The starting design is a nanobody (VHH) modelled against an N-acetylmuramoyl-L-alanine amidase from Pseudomonadota, with its framework and first two CDRs resting on a target helix and CDR3 running alongside a target strand. All structures and binding effects described here come from computation rather than experiment. Residues are numbered sequentially along each chain, not by an antibody scheme.

Target sequence, possibly one domain of the enzyme: SSVGIEIVNLGNSTGTWQPFTPGQIKMLIPLLRDIVQRNGVEPQNIVAHSDIAPQRKLDPGPLFPWHLLARQGLGRWYDEAVETAALAQLQTGPLPEASWFQQQLHRLGYDCPQDGQMTPATRRVIAAFQMHYRPSNYDGMPDAQTAAIMMAMK

Starting binder sequence: QVQLQESGGGSVQPGGSLTLSCAASGYTIIKQDTGWFRQAPGKENEGVAAIAGYSGSKTYADSVKGRFTISRDNAKDTVYLRMNSLKPEDTAIYYCASIRLDRRSGGIKIYWGQGTQVTVSS

The predicted pose of the binder on its target:
């Protein structure tokens, strides 16, 4: 039931991401809202192409304004108060193990290995999650904030 | 492969009018969400006008409201941007974009055209 956003004819040809400008996004929001309404898509089920296909797709990339869309009812977002509380607790102990991250990614709808190993394949899924929800750093490495965000999502 | 093609660009004096057209090969555009965007030299791409595919609701950028009209012609399967009272600051490459849900791929696809030049100068 998830629907991914895919950008056609706007790509990264030199290894740098092209942002959607504020003026572009302002005009796209009503069109996206119309599409979800007339196709019976639950607005919270709009995701990135990379959320669906994290091993082979990177679009729309870390500069896509998922937080802005979520504030307009388009796509999922985490509960920021829950994230803050979870982060405070996670900073007092060790990070969860690889299997925990894999289980959370699976719960959140990602196609992620479940082998308990922090392999490159698992890191690509973490990077996809980070591009969507924590784009300031999407290196694919497990960290306390990434875990806190996962805990703050239903 | 869906291809969008803009036409109707050109040169015009300030105060003049132009009508841009957007048509698609490989699918029907009139029931799709469609928008016009522009990029002036040295400036960021910005949205100009949009028409919702089903409801027909129209949205305009403040800078063009009252001067530009987006519309569609079902018989010709074409979306238009009628631009009146053109100003030098309207000089830009204008792009149409179409947004649709592709059930086969399971995604919302945003297709961009190649653009058409509009130049407003004396």
């Amino acid at each position: 039931s998830s629907v991914g956003i895919e950008i056609v004819n706007l790509g990264n040809s030199t290894g740098t991401w092209q942002p959607f400008t504020p003026g572009q996004i302002k005009m796209l929001i009503p069109l996206l809202r119309d599409i979800v309404q007339r196709n019976g898509v639950e607005p919270q089920n709009i995701v990135a192409h990379s959320d669906i296909a994290p091993q082979r797709k990177l679009d729309p990339g870390p500069l896509f304004p998922w937080h802005l869309l979520a504030r307009q009812g388009l796509g999922r977002w985490y509960d920021e108060a829950v994230e803050t509380a979870a982060l405070a607790q996670l900073q007092t102990g060790p990070l969860p193990e690889a299997s925990w991250f894999q289980q959370q990614l699976h719960r959140l709808g990602y196609d992620c290995p479940q082998d308990g190993q922090m392999t490159p394949a698992t890191r690509r899924v973490i990077a996809a999650f980070q591009m969507h929800y924590r784009p300031s750093n999407y290196d694919g490495m497990p960290d306390a904030q990434t875990a806190a965000i996962m805990m703050a999502m239903k | 492969q869906v291809q969008l093609q803009e036409s109707g660009g050109g040169s015009v004096q300030p105060g003049g009018s132009l009508t841009l057209s957007c048509a698609a090969s490989g699918y029907t555009i009139i029931k799709q969400d469609t928008g016009w965007f522009r990029q002036a030299p040295g400036k960021e791409n910005e949205g100009v006008a949009a028409i919702a595919g089903y409801s027909g609701s129209k949205t305009y950028a403040d800078s063009v409201k009252g001067r530009f009209t987006i519309s569609r012609d079902n018989a010709k399967d074409t979306v238009y941007l009628r631009m009146n009272s053109l100003k030098p600051e309207d000089t830009a490459i204008y792009y149409c974009a179409s947004i649709r849900l592709d059930r086969r791929s399971g995604g919302i696809k945003i297709y961009w055209g190649q653009g058409t030049q509009v130049t407003v100068s004396s």

The target helix presents a hydrophobic face, formed by M27, L28, L31, L32 and I35, which is covered by binder residues including F37, A50, I99 and I108. Toward its charged end, binder D33 forms a salt bridge with target R38 but also lies near the like charge of target D34. Along the strand, binder I108 and I110 make backbone hydrogen bonds with target G4, E6 and V8. This design is the first running best.

## Design 1: D33L/I108F

With D33L/I108F, predicted binding is much weaker. Leucine in CDR1 cannot keep the salt bridge to target R38, and phenylalanine adds bulk where binder I108 fits against target V3, L32 and I35. No reliable arrangement of the complex emerges, so the new contacts are unknown and either change could be responsible.

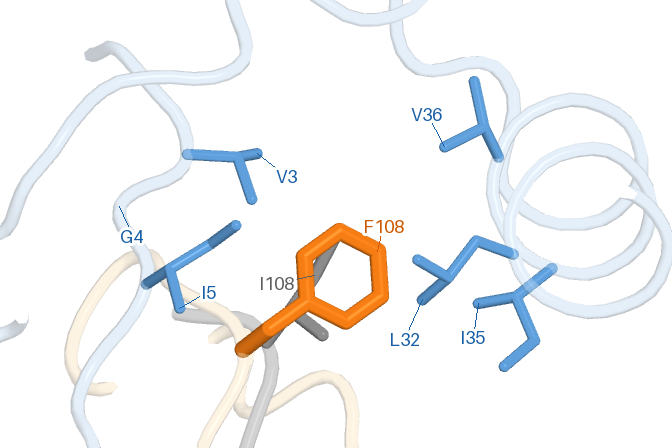
Binder change I108F is shown near target V3, L32 and I35, with the old side chain gray, the new one orange and target residues blue. Dashes in these pictures mark polar contacts in a single prediction; only those that persist from model to model count as bonds in the text.

## Design 2: G53R/R103S/G106E

G53R/R103S/G106E comes out far behind in the prediction. Originally, the backbone of binder G53 in CDR2 hydrogen-bonds to target D34, while binder R103 and G106 only graze the target. The variant cannot be placed with confidence. Arginine at position 53 might be repelled by nearby target R38, but its effect cannot be separated from the two CDR3 changes.

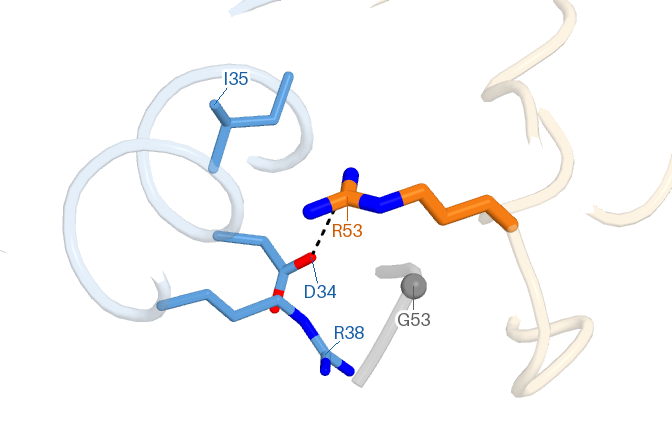
Binder change G53R is shown beside target D34, I35 and R38.

## Design 3: D33L/I110Q

D33L/I110Q is predicted to diminish binding sharply. Besides removing the charge that pairs with target R38, it puts a polar amide where binder I110 lies against the hydrophobic target I7. Either loss could matter, and the modelled complex is too uncertain to distinguish them.

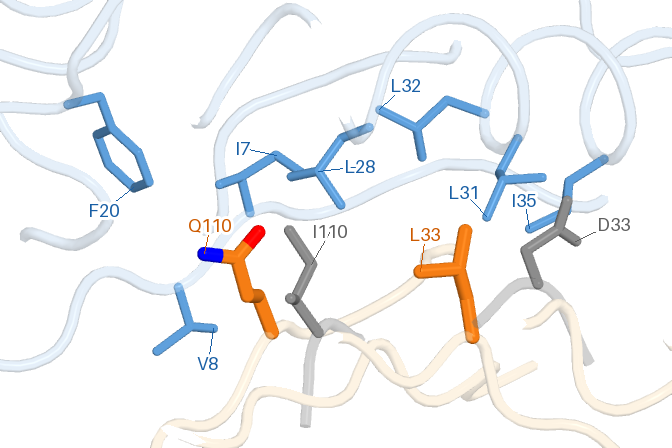
Binder changes D33L/I110Q appear with target I7, V8, L31 and I35.

## Design 4: I99V/R100K/R103G

Predicted affinity holds steady with I99V/R100K/R103G in CDR3. The shorter valine keeps target L31 and I35 but no longer reaches L28, a loss that seems tolerable. Neither binder arginine had more than a glancing contact, which may explain why replacing them matters little.

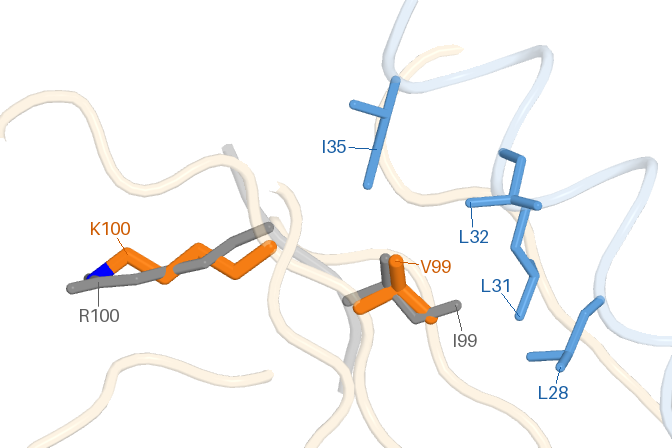
Binder changes I99V/R100K are drawn with target L28, L31, L32 and I35.

## Design 5: T34L/Y54E

The predicted effect of T34L/Y54E is neutral. Binder position 34 only brushes target L31 before and after. Binder Y54 rests against target R38, whereas glutamate finds no lasting partner despite its complementary charge, suggesting that the tyrosine contact is dispensable.

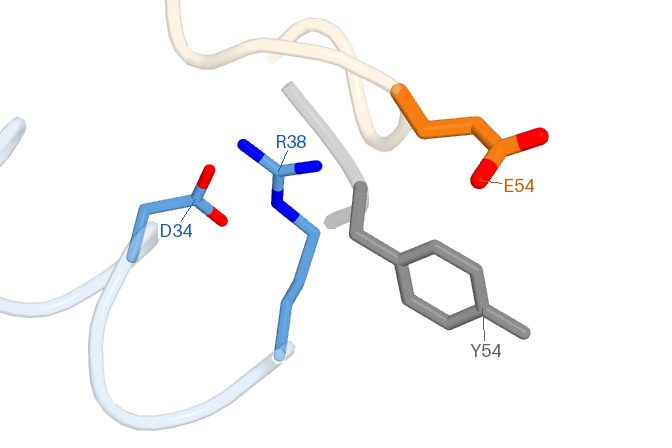
Binder change Y54E is shown near target D34 and R38.

## Design 6: T59R/I108V

With T59R/I108V, predicted affinity falls. Binder position 59 in CDR2 moves from target M27 to P30. Valine at binder position 108 preserves the backbone bonds to the strand but loses contact with target L32. Poorer filling of this hydrophobic site is a plausible cause, although the arginine may contribute.

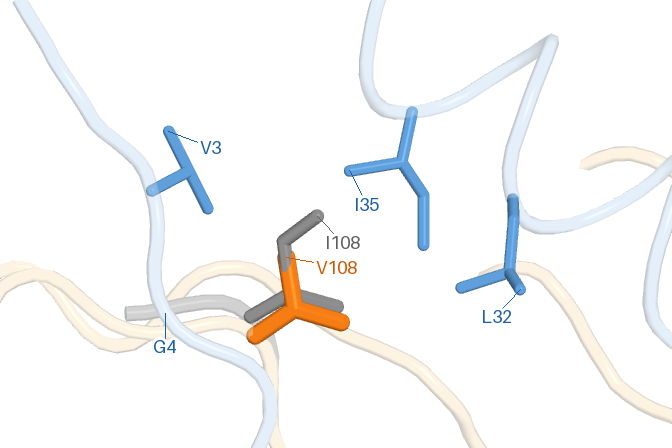
Binder change I108V appears among target V3, G4, L32 and I35.

## Design 7: T59M/Y111M

T59M/Y111M comes out level with the running best in the prediction. Binder M111 retains the tyrosine's contact with target V8, and binder M59 trades target M27 for P30. Since the same trade occurs in design 6, it seems insufficient to explain the decline there.

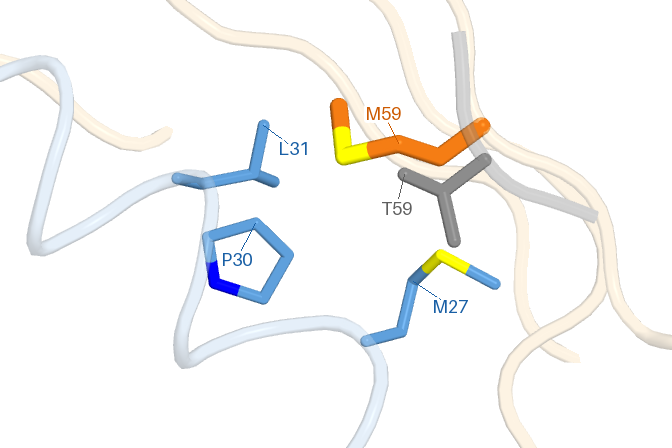
Binder change T59M is drawn with target M27, P30 and L31.

## Design 8: T34I/A52H

T34I/A52H leaves predicted binding essentially unchanged. Binder I34 has no persistent contact, and histidine at binder position 52 meets target D34 as alanine did. Binder D33 and G53 lose some contact with the helix, yet the larger side chain appears to be tolerated.

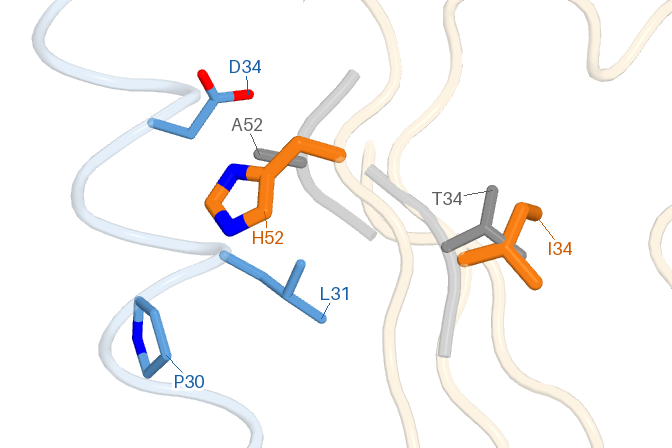
Binder changes T34I/A52H are shown with target P30, L31 and D34.

## Design 9: A50G/Y54W

For A50G/Y54W, predicted affinity is about the same. Removing the methyl group of binder A50 leaves only faint contact with target M27 and L31, while tryptophan takes over the tyrosine's place against target R38. The two CDR2 changes may each be minor, or they may offset one another.

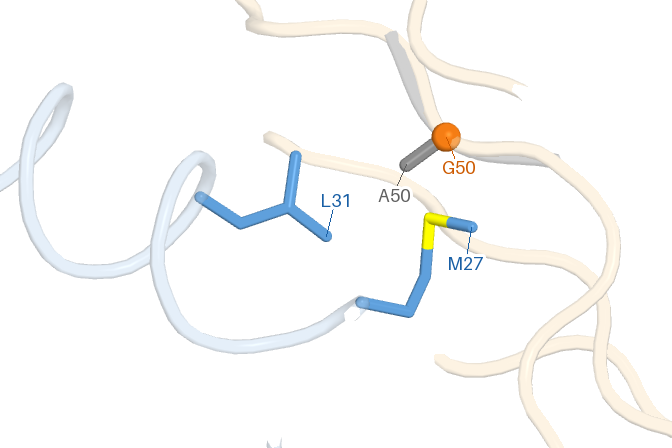
Binder change A50G appears opposite target M27 and L31.

## Design 10: D33F/I108F

The predicted effect of D33F/I108F is strongly negative. Aromatic rings replace both the partner of target R38 and the isoleucine lodged between target strand and helix, and no dependable complex results. Crowding is a reasonable guess, but as in design 1, neither position is tested alone. The starting design remains the running best.

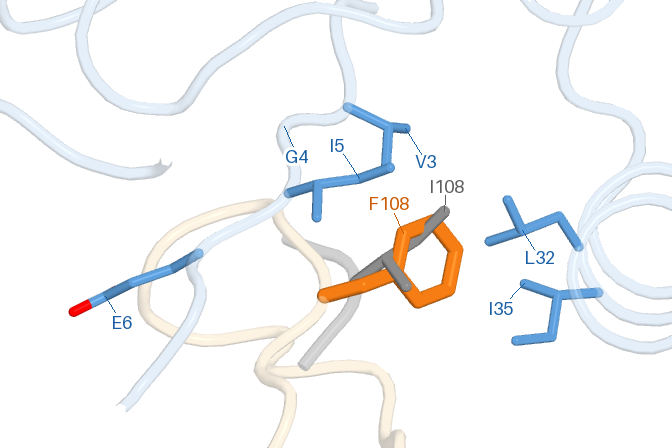
Binder change I108F is drawn with target V3, I5, L32 and I35.

## Design 11: D33P/A52L

D33P/A52L comes out ahead in the prediction and becomes the running best. Proline keeps the contacts with target L31, D34 and I35, giving up the salt bridge but also removing the like charge beside target D34. Leucine extends the reach of binder position 52 from target D34 to P30 and L31.

Reduced repulsion and fuller hydrophobic coverage could both help, even though binder I110 loses its backbone bonds to the strand. The salt bridge is evidently not essential here, so its loss alone is an unlikely explanation for the earlier results with leucine or phenylalanine at binder position 33.

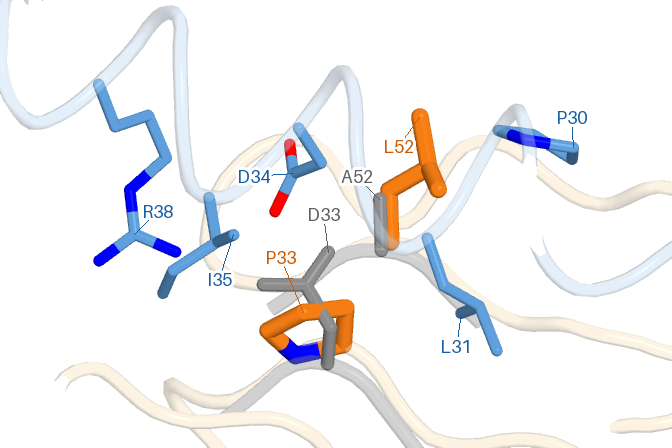
Binder changes D33P/A52L are shown against target P30, L31, D34, I35 and R38.

## Design 12: G53V/I99L/G106R

Adding G53V/I99L/G106R to the new running best makes no appreciable difference to predicted binding. Binder V53 meets target R38 in place of the glycine's bond to target D34, and binder L99 keeps target L31 and L32 but loses I35. Binder R106 gains a backbone bond to target G4. These gains and losses may roughly cancel.

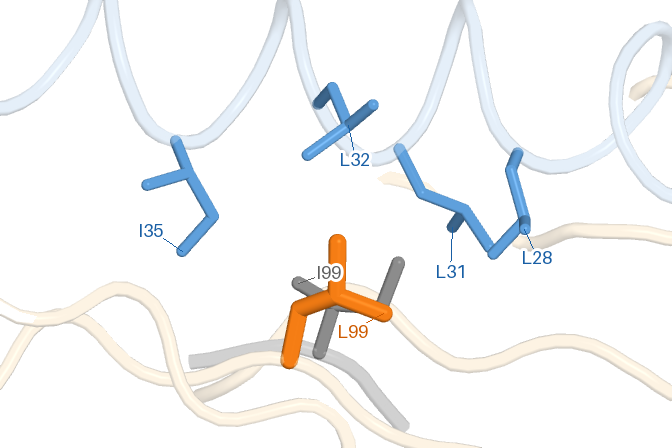
Binder change I99L appears with target L28, L31, L32 and I35.

## Design 13: G53V/G106R

G53V/G106R is predicted neither to boost nor to diminish binding. Binder V53 touches target R38 while keeping the bond to target D34, and binder R106 hydrogen-bonds to the backbone of target S2 and G4, where glycine made little contact. The contacts do not explain the lack of benefit, though some framework contacts are lost.

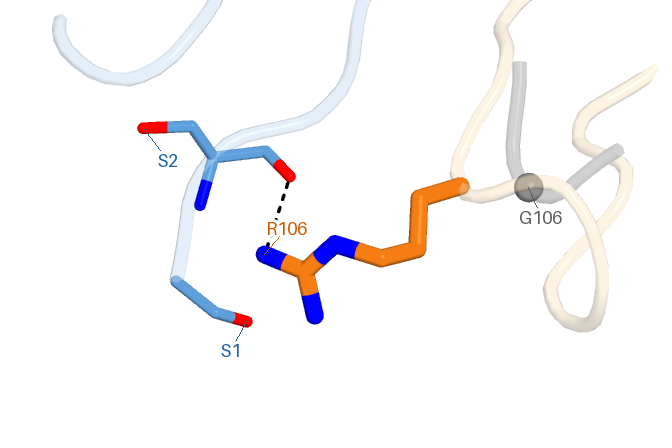
Binder change G106R is shown next to target S1 and S2.

## Design 14: I99L/G106R

With I99L/G106R, predicted affinity again stays level. Leucine covers target L31, L32 and I35 just as isoleucine does, and binder R106 once more bonds to the backbone of target G4. Together with design 4, this suggests that binder position 99 accepts several aliphatic shapes.

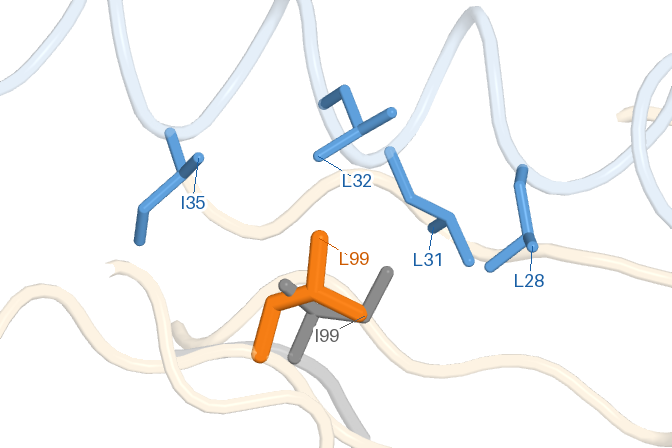
Binder change I99L is drawn facing target L28, L31, L32 and I35.

## Design 15: Q32L/A50T

Predicted binding is weaker with Q32L/A50T. Binder position 32 still only skims target I35, and threonine at binder position 50 keeps the contacts with target M27 and L31. A branched side chain bearing a hydroxyl may suit this hydrophobic patch less well than alanine or glycine does. Contacts along the strand also rearrange, however, and Q32L cannot be excluded as a cause.

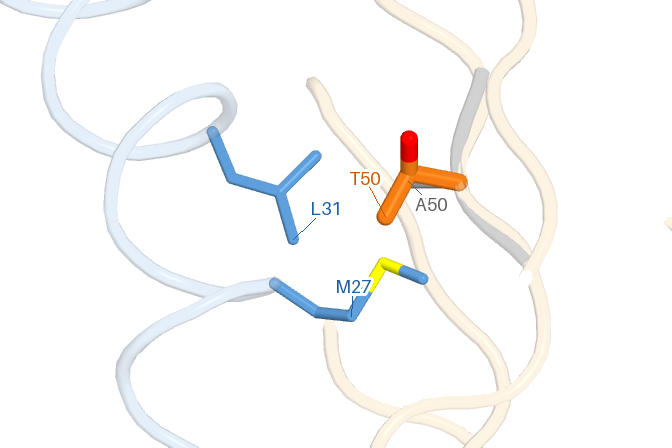
Binder change A50T is shown beside target M27 and L31.

## Design 16: I99L/L101Y

I99L/L101Y ties with the running best in the prediction. Binder position 99 keeps its helix contacts, while tyrosine broadens the footprint of binder position 101 from target N39 to include V3, I35 and V41. The wider footprint brings no evident advantage, perhaps because framework contacts are lost at the same time.

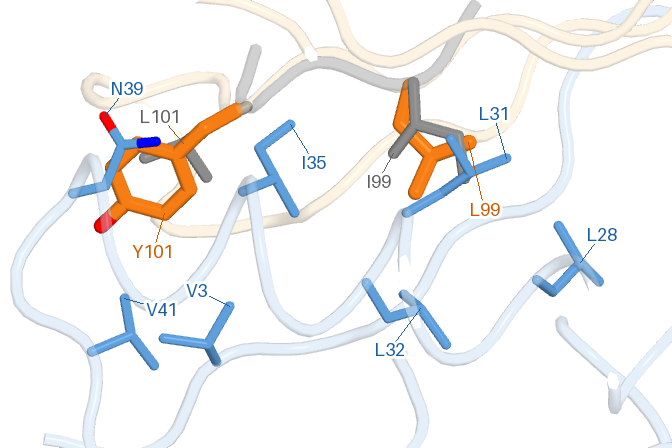
Binder changes I99L/L101Y appear with target V3, L31, I35, N39 and V41.

## Design 17: R100S/G106R/G107I

R100S/G106R/G107I is predicted to boost binding, and all three changes join D33P/A52L in the running best. Binder position 100 stays peripheral, but the two former glycine positions now engage the target closely. Binder R106 hydrogen-bonds to the backbone of target S1, S2 and G4, and binder I107 lies against target G4, E6 and H49.

Isoleucine adds contact surface and favors an extended backbone, which could steady CDR3 beside the strand. Because designs 12 to 14 contain G106R without a gain, G107I is an attractive explanation, but R100S or the combination may matter too.

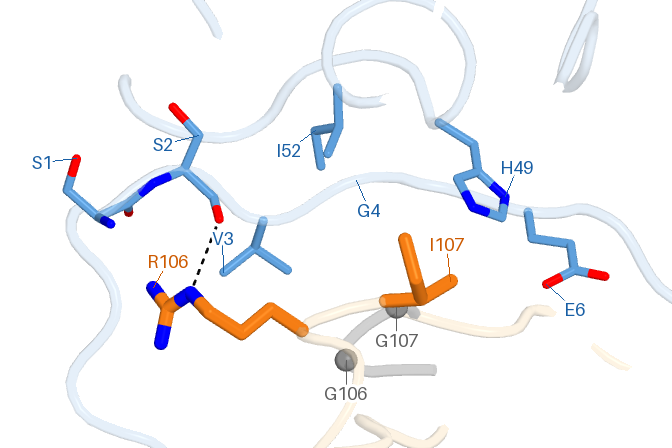
Binder changes G106R/G107I are drawn with target S1, S2, G4, E6 and H49.

## Design 18: R103I/K109H

Predicted affinity rises with R103I/K109H, and both changes are kept. Isoleucine settles against target N39, which the arginine scarcely reached, and histidine preserves the lysine's contacts with target E6 and V8. Binder I108 also gains contact with target I5. A closer overall fit of CDR3 may account for the result, though neither change can be credited alone.

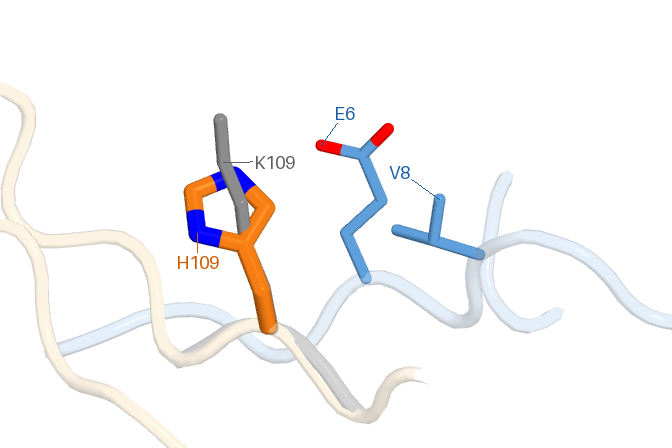
Binder change K109H is shown alongside target E6 and V8.

## The final design and the target's preferences

Design 18 is the overall best. It carries D33P/A52L/R100S/R103I/G106R/G107I/K109H, its interface is modelled with confidence, and its predicted binding is much stronger than that of the starting design.

Final binder sequence: QVQLQESGGGSVQPGGSLTLSCAASGYTIIKQPTGWFRQAPGKENEGVAAILGYSGSKTYADSVKGRFTISRDNAKDTVYLRMNSLKPEDTAIYYCASISLDIRSRIIHIYWGQGTQVTVSS

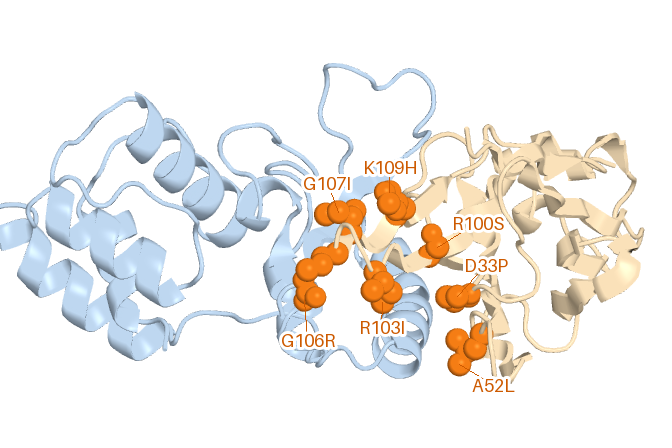
The whole final complex is shown with the target pale blue, the binder pale orange and side chains that differ from the start as orange spheres.

The predictions favor a binder that covers the target helix with largely nonpolar side chains. Binder F37, a small residue at position 50 and an aliphatic one at 99 cover the face running from target M27 to I35. Around target P30, L31 and D34, the favored pairing is proline at binder position 33 with leucine at 52.

Along the target strand, the predictions favor a CDR3 that pairs its backbone with target G4, E6 and V8 and keeps isoleucine at binder positions 108 and 110. Binder R106 and I107, introduced with S100, extend this contact, and binder I103 with H109 is also favored. Binder positions 54 and 111 appear more permissive.

The changes to avoid, each seen only in combination, are phenylalanine or valine at binder position 108, glutamine at 110, leucine or phenylalanine at 33, threonine at 50, and arginine at 53 alongside glutamate at 106. Added contacts do not reliably raise predicted affinity, and the predictions chiefly favor well-fitted aliphatic side chains combined with backbone pairing along the strand.